# Mutating a minibinder against ATP synthase subunit delta

The target is ATP synthase subunit delta from Alphaproteobacteria: MNQSSSDYAVGLPGRYALSLFEIAQEEKNINFIKEIDNQLLAIAKIVETNNDLNLIIKSPIFSAEEQLSIMNDILESIKVEKIIKNFIGVLCENRRLFLLPDIIKSFHLSLLNFNKQATAKITTAAPISDEQKENIKSMLSDHFSLDIDLEINVDEEILGGLIVQMGSKMIDSSLLTRLKSIKNVMNEV

The starting design is a 64-residue minibinder: SEEPEFDVDDPESLRRLKRLREKYGVRAYGDYGEELTFEQMNKETLRFLYVYMMMLLRYKRDNQ

This is the structural model for those sequences.
């Protein structure tokens, strides 16, 4: 039994979701990707609340042509982006439409992770100027070829240095962390 | 601005980056909060470390 308790990149649903996400990224506009996610979630809701539709996408009795016809009617009623319509067509042709709920979940998780990677959390010991903020934003955005949003956190307790977090990665040159390291060594003696 | 290019595949670039990291006491952490040695960093982390070092150096200059 395939339990979809895993992250957005696991298994066959994850591969389909990543392919769709990469196509959506070609617009280089996170609001477009968010709209795709909203439309996918709307589709998932319709499938979840309609027992007949849920049966149609999961049962091997229905032909690919029958599935496509039914899905196209739904997709027209929602006025989805062409990218979604084409993607659902591919799922039907490949006999993978039953993966659709898991694919949508994986796409949503990919968007959440992408949003974390497009936001840099900066911690400093003292407030920084608007000029310094724009310089940091420009350096990150140019390097990663993304429009990076900054979240500035001022925490005087770090005493000095810079803490930068993007996604799950963090780099820390704060004096507080260095002093804590020295204190721990002294206490072990 | 005239920024020296960083090439993660160039051993001299890596040696310079490692020295900068050590000089400024820079610590990098992986996805589970574990501290990474320089040798444990993959190419993406090394590129991020380089951008971080350029930001840190500029930040220290601006605050002197």
């Amino acid at each position: 039994m395939n339990q979809s308790s895993s992250d957005y990149a696991v298994g066959l649903p994850g591969r389909y979701a990543l392919s769709l996400f990469e196509i959506a990224q070609e617009e280089k506009n996170i609001n477009f990707i968010k709209e795709i996610d909203n439309q996918l979630l709307a589709i998932a809701k319709i499938v979840e609340t309609n027992n007949d539709l849920n049966l149609i996408i999961k049962s091997p009795i229905f032909s690919a042509e029958e599935q496509l016809s039914i899905m196209n009617d739904i997709l027209e009623s929602i006025k989805v982006e062409k990218i979604i319509k084409n993607f659902i067509g591919v799922l039907c042709e490949n006999r993978r439409l039953f993966l659709l709920p898991d694919i949508i979940k994986s796409f949503h998780l990919s968007l959440l992770n992408f949003n974390k990677q497009a936001t840099a959390k900066i911690t400093t010991a003292a407030p920084i100027s608007d000029e310094q903020k724009e310089n940091i934003k420009s350096m990150l955005s140019d390097h990663f070829s993304l429009d990076i949003d900054l979240e500035i956190n001022v925490d005087e307790e770090i005493l000095g240095g810079l803490i930068v977090q993007m996604g799950s990665k963090m780099i820390d040159s704060s004096l507080l962390t260095r002093l804590k390291s020295i204190k721990n060594v002294m206490n072990e003696v | 601005s005239e920024e020296p290019e960083f090439d993660v595949d160039d051993p001299e670039s890596l040696r310079r980056l490692k020295r900068l990291r050590e000089k400024y006491g820079v610590r990098a952490y992986g996805d589970y909060g574990e501290e990474l040695t320089f040798e444990q960093m993959n190419k993406e982390t090394l590129r991020f470390l380089y951008v971080y070092m350029m930001m840190l150096l500029r930040y220290k200059r601006d605050n002197q």

The site combines target strands, including the stretch from Lys169 to Asp172, with a helix carrying Ile136, Met139, Leu140, His143 and Phe144. The binder's first strand pairs with the target through backbone hydrogen bonds, from its Arg27 to target Asp172 and from its Tyr29 to target Met170. Its second helix lies against the largely hydrophobic surface alongside.

All structures and binding outcomes here come from computation, not experiment. Each candidate is compared with the parent, the best design up to that point, and mutations always refer to the binder.

## Thr45Asp

Thr45Asp, in the second helix, is predicted to favor binding. The threonine only grazes target Lys169, whereas the aspartate forms a salt bridge with it. Pairing that positive charge with a carboxylate probably explains the gain, and this candidate becomes the parent.

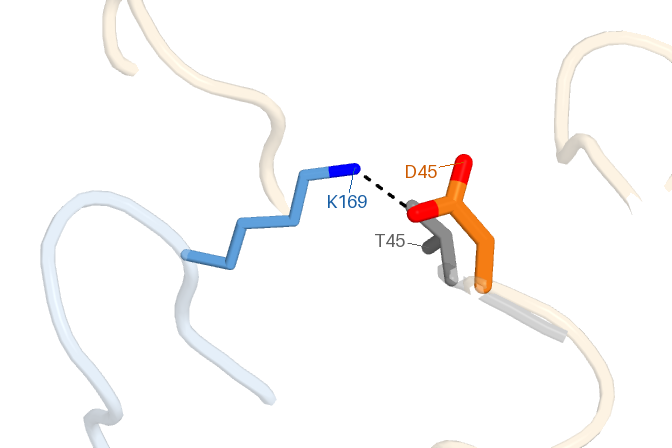
Thr45Asp beside target Lys169, with the old side chain gray, the new one orange and target residues blue. The close-ups each come from a single predicted structure, whose polar contacts are dashed; a bond that most other predictions lack is treated as absent in the text.

## Phe48Leu

The Phe48Leu candidate is expected to bind much more loosely. In the second helix, the phenylalanine rests against target Phe144, Met166 and Ile171, and leucine no longer reaches Met166. With the neighbors it has in this parent, the smaller side chain may leave the space underfilled. Phe48 stays.

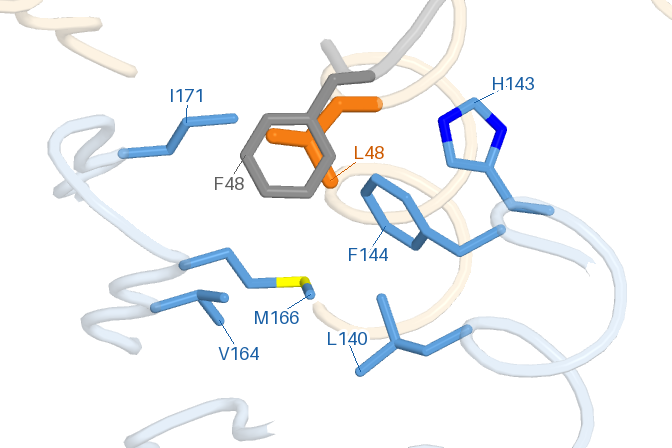
Phe48Leu with target Leu140, His143, Phe144, Val164, Met166 and Ile171.

## Tyr29Trp + Asp31Ile + Tyr52Trp

With Tyr29Trp + Asp31Ile + Tyr52Trp, computed binding comes out far weaker, and the binder cannot be placed reliably. In the parent, Tyr29 pairs with target Met170, the loop residue Asp31 hydrogen-bonds to target Ser168, and Tyr52 sits among target Leu162, Val164, Ile171 and Ser173. Added bulk or lost polar contacts could be responsible, but no single mutation can be blamed. All are discarded.

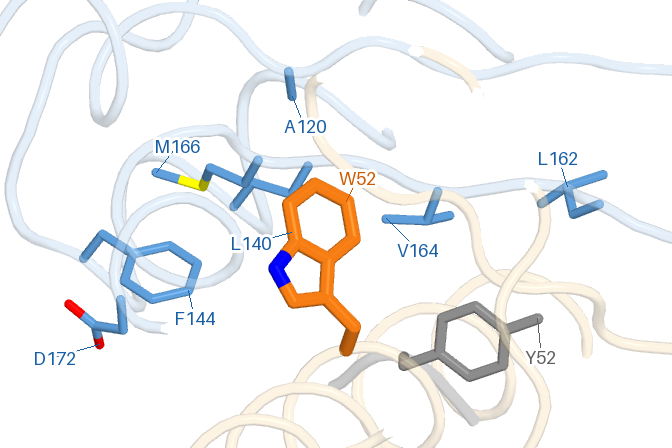
Tyr52Trp near target Leu140, Phe144, Leu162, Val164, Met166 and Asp172.

## Leu56Phe

Given Leu56Phe, expected binding is essentially unaltered. Leucine in the second helix touches target Ser173, and phenylalanine also reaches target Leu162. The ring finds room but brings no clear benefit, so the parent is unchanged.

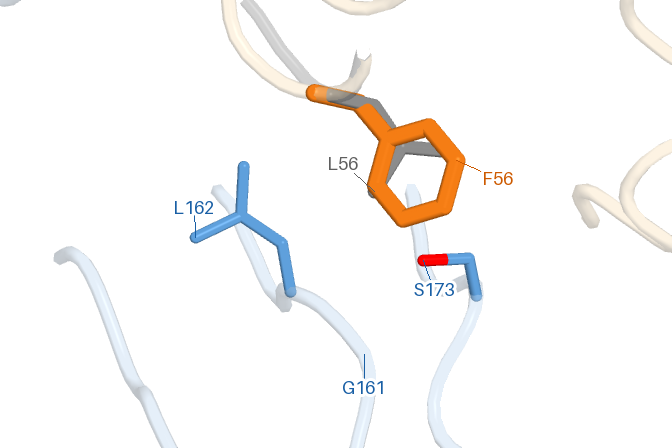
Leu56Phe beside target Gly161, Leu162 and Ser173.

## Tyr29Ile + Asp31Tyr

Tyr29Ile + Asp31Tyr is predicted to fall far short of the parent, with no dependable bound arrangement. The pair removes the ring lying on target Met170 and the carboxylate beside target Ser168 and Lys169. This end of the strand pairing seems sensitive, although either mutation could be the cause. Neither is kept.

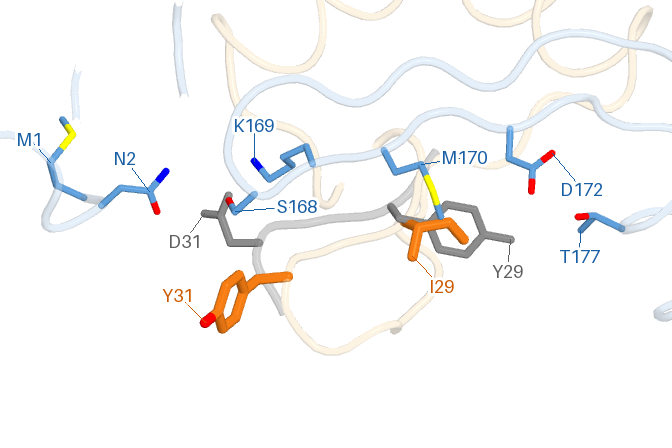
Tyr29Ile + Asp31Tyr near target Ser168, Lys169, Met170, Asp172 and Thr177.

## Tyr24Leu + Asp62Thr

Introducing Tyr24Leu + Asp62Thr is predicted to weaken binding. Residue 24, in the first helix, only skims target Ser173 and Arg178 in either form. Near the end of the second helix, Thr62 keeps the aspartate's contact with target Gln132 and adds a hydrogen bond to it. These contacts do not explain the decline, and the pair is dropped.

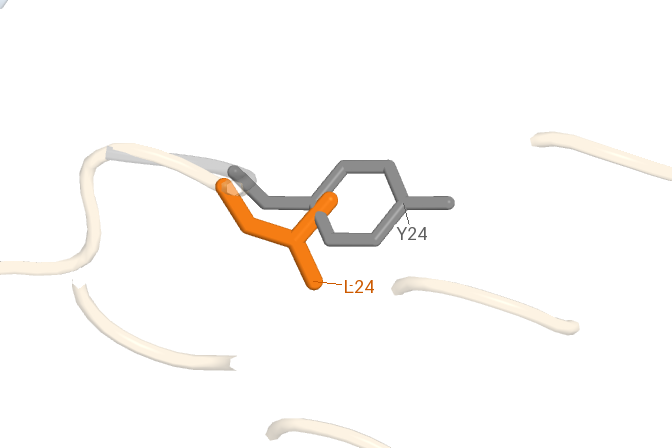
Tyr24Leu, with no target residue close enough to be drawn.

## Tyr52Ser

Tyr52Ser, midway along the second helix, favors binding in the prediction. The tyrosine hydrogen-bonds to the backbone of target Leu162 and to target Ser173. Serine gives up those bonds and touches only target Val164 and Ile171.

Contacts appear elsewhere, however. Binder Lys23 makes a backbone hydrogen bond to target Arg178, binder Val26 meets target Ser173, and binder Phe48 reaches target Met170. Removing the large ring plausibly lets the binder settle more closely as a whole. Ser52 is carried forward.

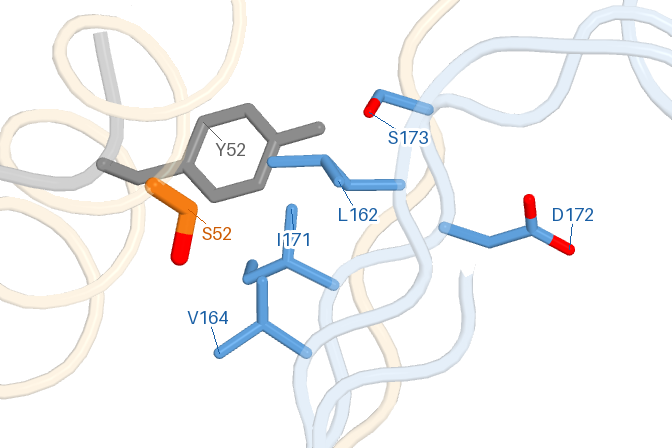
Tyr52Ser with target Leu162, Val164, Ile171, Asp172 and Ser173.

## Phe48Leu + Met55Ile

The Phe48Leu + Met55Ile candidate is expected to bind more tightly. Leu48 retains target Phe144, Met166, Lys169 and Ile171 while releasing Val164, Gln165 and Met170. Two helical turns along, Ile55 retains target Ile136, Met139 and Leu140 but releases Ile122. Binder Asp31 exchanges its hydrogen bond to target Ser168 for a salt bridge with target Lys169.

Phe48Leu was very costly earlier, but it now accompanies Ser52 and Ile55. The preferred size at 48 may therefore depend on how the rest of the helix sits. Both mutations enter the parent, with the credit undivided.

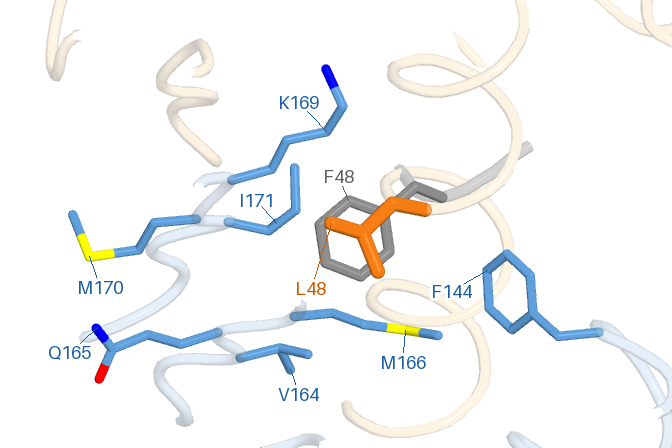
Phe48Leu with target Phe144, Val164, Met166, Lys169, Met170 and Ile171.

## Leu56Phe with Leu48, Ser52 and Ile55

With Leu56Phe in this parent, computed binding comes out about equal. The ring keeps the leucine's contacts with target Gly161 and Ser173 but loses Leu162. Binder Tyr59 gains contact with target Gly161, while binder Asn63 loses its hydrogen bond to target Gln132. The changes may simply cancel, and Leu56 stays.

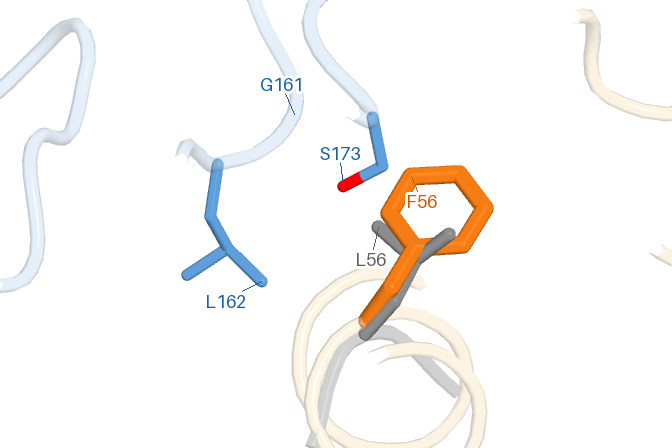
Leu56Phe against target Gly161, Leu162 and Ser173.

## Glu22Asp + Leu56Phe + Lys60Leu

Given Glu22Asp + Leu56Phe + Lys60Leu, the model expects much the same binding. Residue 22 in the first helix and residue 60 in the second make no lasting target contact before or after. Phe56 again gives up target Leu162 as binder Tyr59 meets Gly161, and binder Arg47 adds a backbone hydrogen bond to target His143. No net advantage follows, and the parent stands.

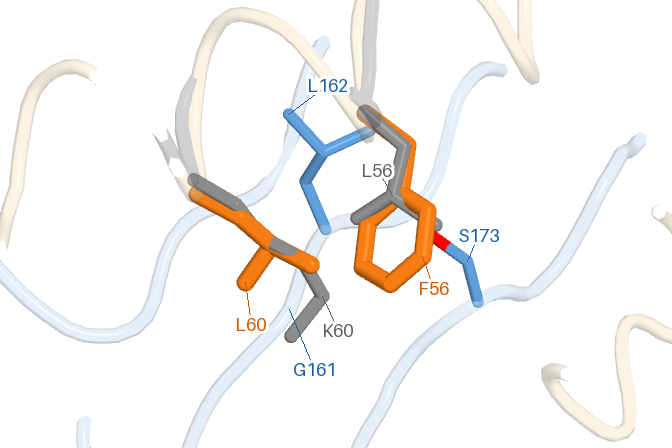
Leu56Phe + Lys60Leu, with target Gly161, Leu162 and Ser173.

## Ala28Val + Leu48Phe + Leu56Tyr

Ala28Val + Leu48Phe + Leu56Tyr underperforms the parent by a wide predicted margin. In the strand, Val28 presses on target Ile171, which alanine only brushes. Phe48 regains target Val164, Gln165 and Met170, and Tyr56 keeps the leucine's partners. Binder Asp31, however, loses its salt bridge to target Lys169.

Every one of these side chains grows, so together they may crowd the interface despite the added contacts. The set is rejected.

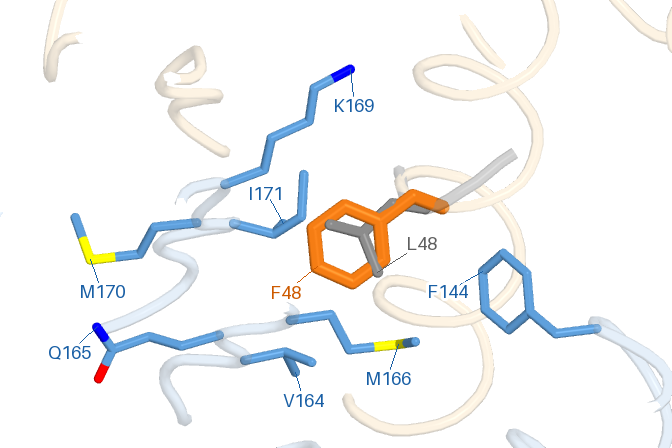
Leu48Phe with target Phe144, Val164, Met166, Lys169, Met170 and Ile171.

## Tyr29Pro + Asp45Glu + Arg47Phe

Introducing Tyr29Pro + Asp45Glu + Arg47Phe is predicted to weaken binding severely, leaving the binder's position uncertain. Proline lacks the amide hydrogen used in strand pairing, so it is a likely obstacle opposite target Met170. Yet Glu45 also lengthens the side chain that bridges to target Lys169, and Phe47 replaces an arginine at the fringe of target Phe144. Their effects cannot be separated, and none is kept.

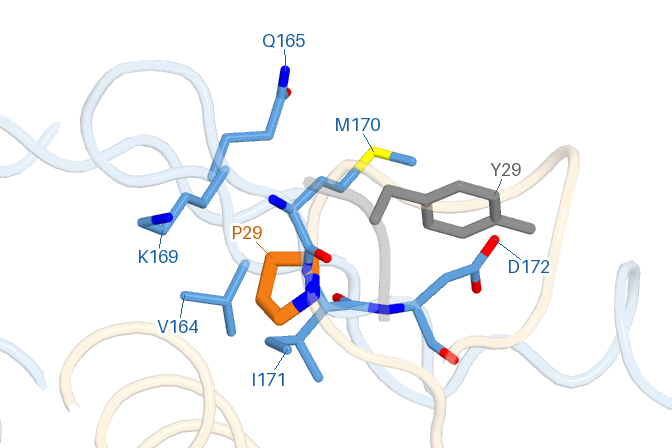
Tyr29Pro laid onto the parent's pose, near target Val164, Lys169, Met170, Ile171 and Asp172.

## Pro4Phe + Arg21Met + Leu56Phe

Pro4Phe + Arg21Met + Leu56Phe is predicted to favor binding. Residue 4, in the N-terminal loop, and residue 21, in the first helix, have no persistent target contact in either form. Phe56 lies against target Gly161 and Ser173, binder Tyr59 reaches Gly161, and binder Asp31 recovers its hydrogen bond to target Ser168.

Leu56Phe alone was neutral in the same parent, which suggests that one or both of the other mutations contribute, perhaps through the binder's own fold. The contacts leave the mechanism unclear. All three are carried forward.

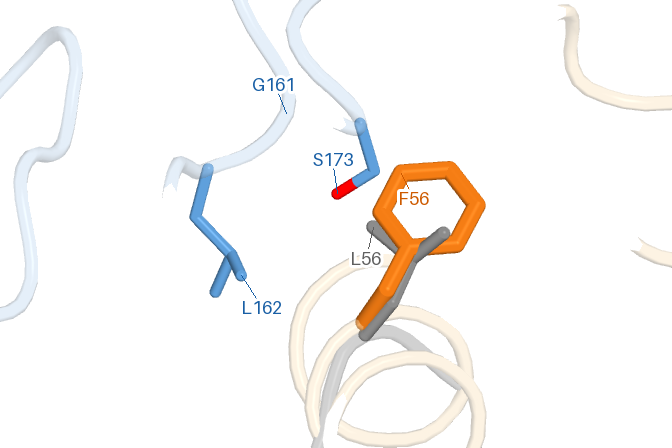
Leu56Phe next to target Gly161, Leu162 and Ser173.

## Ile55Trp

The Ile55Trp candidate is expected to bind far more loosely. Isoleucine nestles among target Ile136, Met139, Leu140 and Leu162. Tryptophan leaves Leu140, extends to Ile128, Gln132 and Asn135, and hydrogen-bonds to the Gln132 backbone.

Meanwhile binder Arg58 loses target Met139, and binder Tyr59 loses target Thr124 and Gly161. The indole appears too large for the pocket and probably displaces the end of the helix. Ile55 stays.

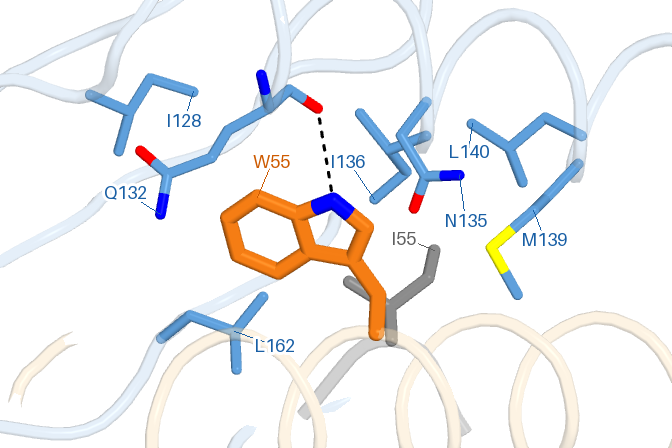
Ile55Trp with target Ile128, Gln132, Asn135, Ile136, Met139, Leu140 and Leu162.

## Arg27His

With Arg27His, computed binding is about level with the parent's. Histidine preserves the strand's backbone bond to target Asp172, the contact with Thr177 and the hydrogen bond to Ser181, although binder Asp31 loses its bond to target Ser168. Arginine's length and charge thus seem dispensable, but the parent is retained.

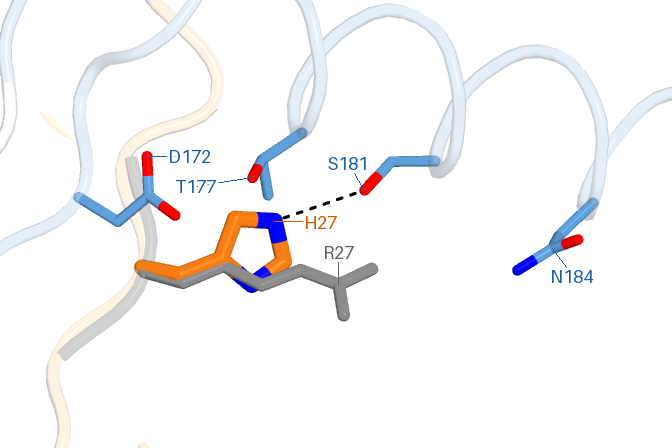
Arg27His beside target Asp172, Thr177, Ser181 and Asn184.

## Asp31Leu + Ile55Thr

Given Asp31Leu + Ile55Thr, expected binding is greatly diminished. Leu31 makes a backbone hydrogen bond with target Ser168 but cannot form the salt bridge to Lys169. The smaller, polar Thr55 keeps target Ile136 and Leu162 while losing Met139 and Leu140. Either the lost charge pair or the poorer hydrophobic fit could account for the result, despite some new contacts nearby. Both mutations are discarded.

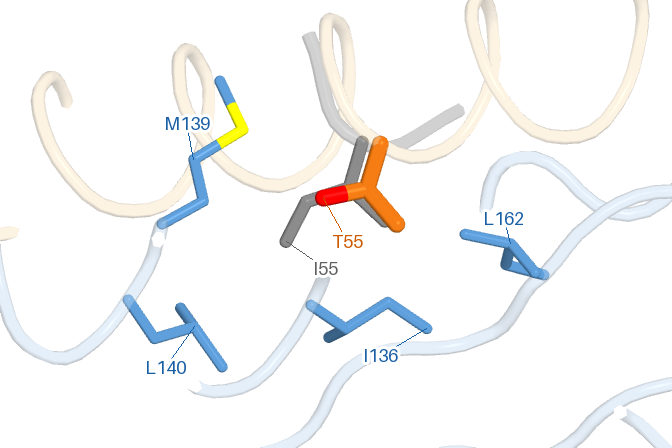
Ile55Thr with target Ile136, Met139, Leu140 and Leu162.

## Val26Thr + Tyr29Phe + Ser52Gly

Val26Thr + Tyr29Phe + Ser52Gly roughly matches the parent in predicted binding. In the loop before the strand, Thr26 adds a hydrogen bond to target Ser173. Phe29 keeps the tyrosine's backbone bond and contact with target Met170, while Gly52 has only a faint contact with target Val164 and Ile171. Binder Arg27 and Asp31 lose their bonds to target Ser181 and Ser168, respectively.

The hydroxyls at 29 and 52 appear nonessential, though offsetting effects are possible. The parent is unchanged.

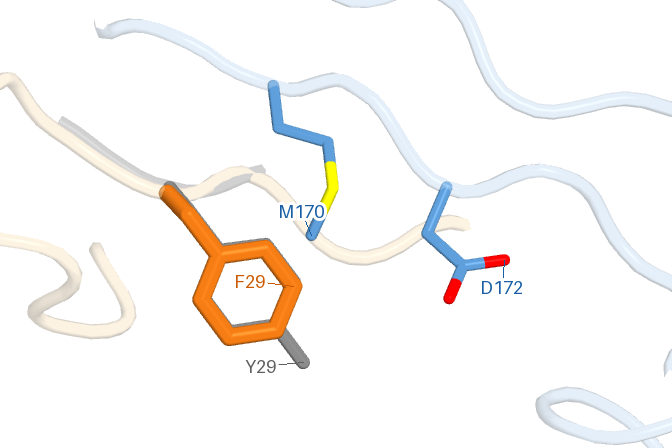
Tyr29Phe beside target Met170 and Asp172.

## Leu49Met

If Leu49Met is introduced, binding is predicted to stay about the same. Both side chains reach from the second helix to target Ile171, and either seems to supply enough nonpolar surface. Leu49 stays.

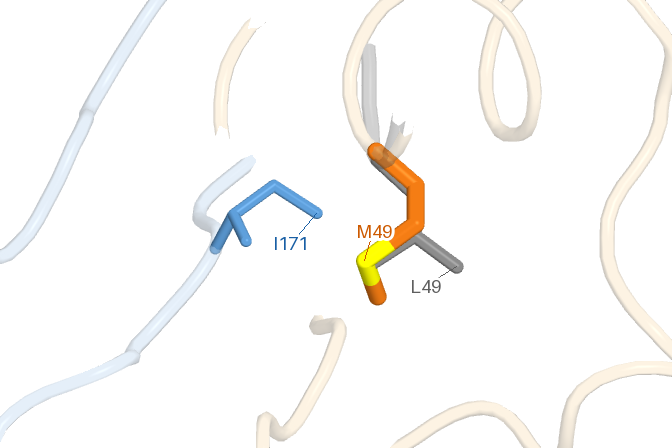
Leu49Met beside target Ile171.

## The resulting design

The best design carries Pro4Phe + Arg21Met + Thr45Asp + Phe48Leu + Tyr52Ser + Met55Ile + Leu56Phe. It is predicted to bind far better than the starting design, with a confidently modelled interface.

Its sequence is: SEEFEFDVDDPESLRRLKRLMEKYGVRAYGDYGEELTFEQMNKEDLRLLYVSMMIFLRYKRDNQ

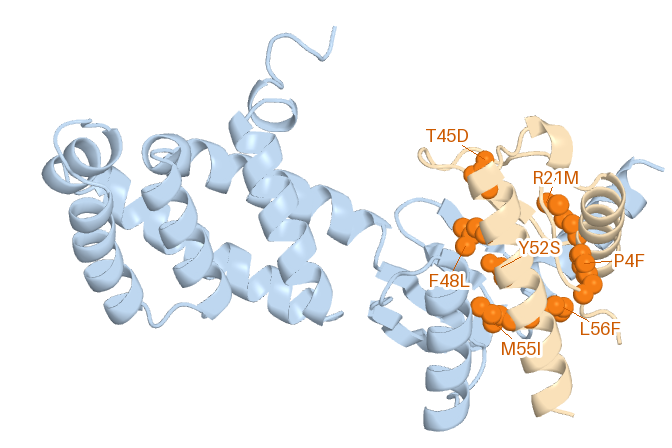
The whole final complex, with the target pale blue, the binder pale orange and the side chains that differ from the start as orange spheres.

## What the target asks of a binder

The predictions favor a binder strand paired with target Met170 and Asp172. Arginine or histidine serves at binder position 27, and tyrosine or phenylalanine at 29. Candidates with tryptophan, isoleucine or proline at 29 all lose a reliable pose, though each carries other mutations.

Around target Lys169, the predictions favor negative charge from binder Asp45 and Asp31. The benefit of Asp45 is seen in isolation. The case for Asp31 is less direct, since its replacements, all in much poorer candidates, never occur alone.

Along the second helix, they favor moderate side chains on the hydrophobic surface. Position 52, over target Val164 and Ile171, does best with a small residue, and leucine or methionine suits 49. Isoleucine at 55 fits the pocket of target Ile136, Met139, Leu140 and Leu162, while leucine fits 48 when Ser52 and Ile55 accompany it. Position 56 accepts leucine or phenylalanine.

The changes to avoid are tryptophan at 55, shrinking Phe48 while Tyr52 and Met55 remain, enlarging 28, 48 and 56 together, and removing the charge at 31 while making 55 polar. On this target, extra contacts from a larger side chain count for less in the predictions than how well the strand and helix sit together.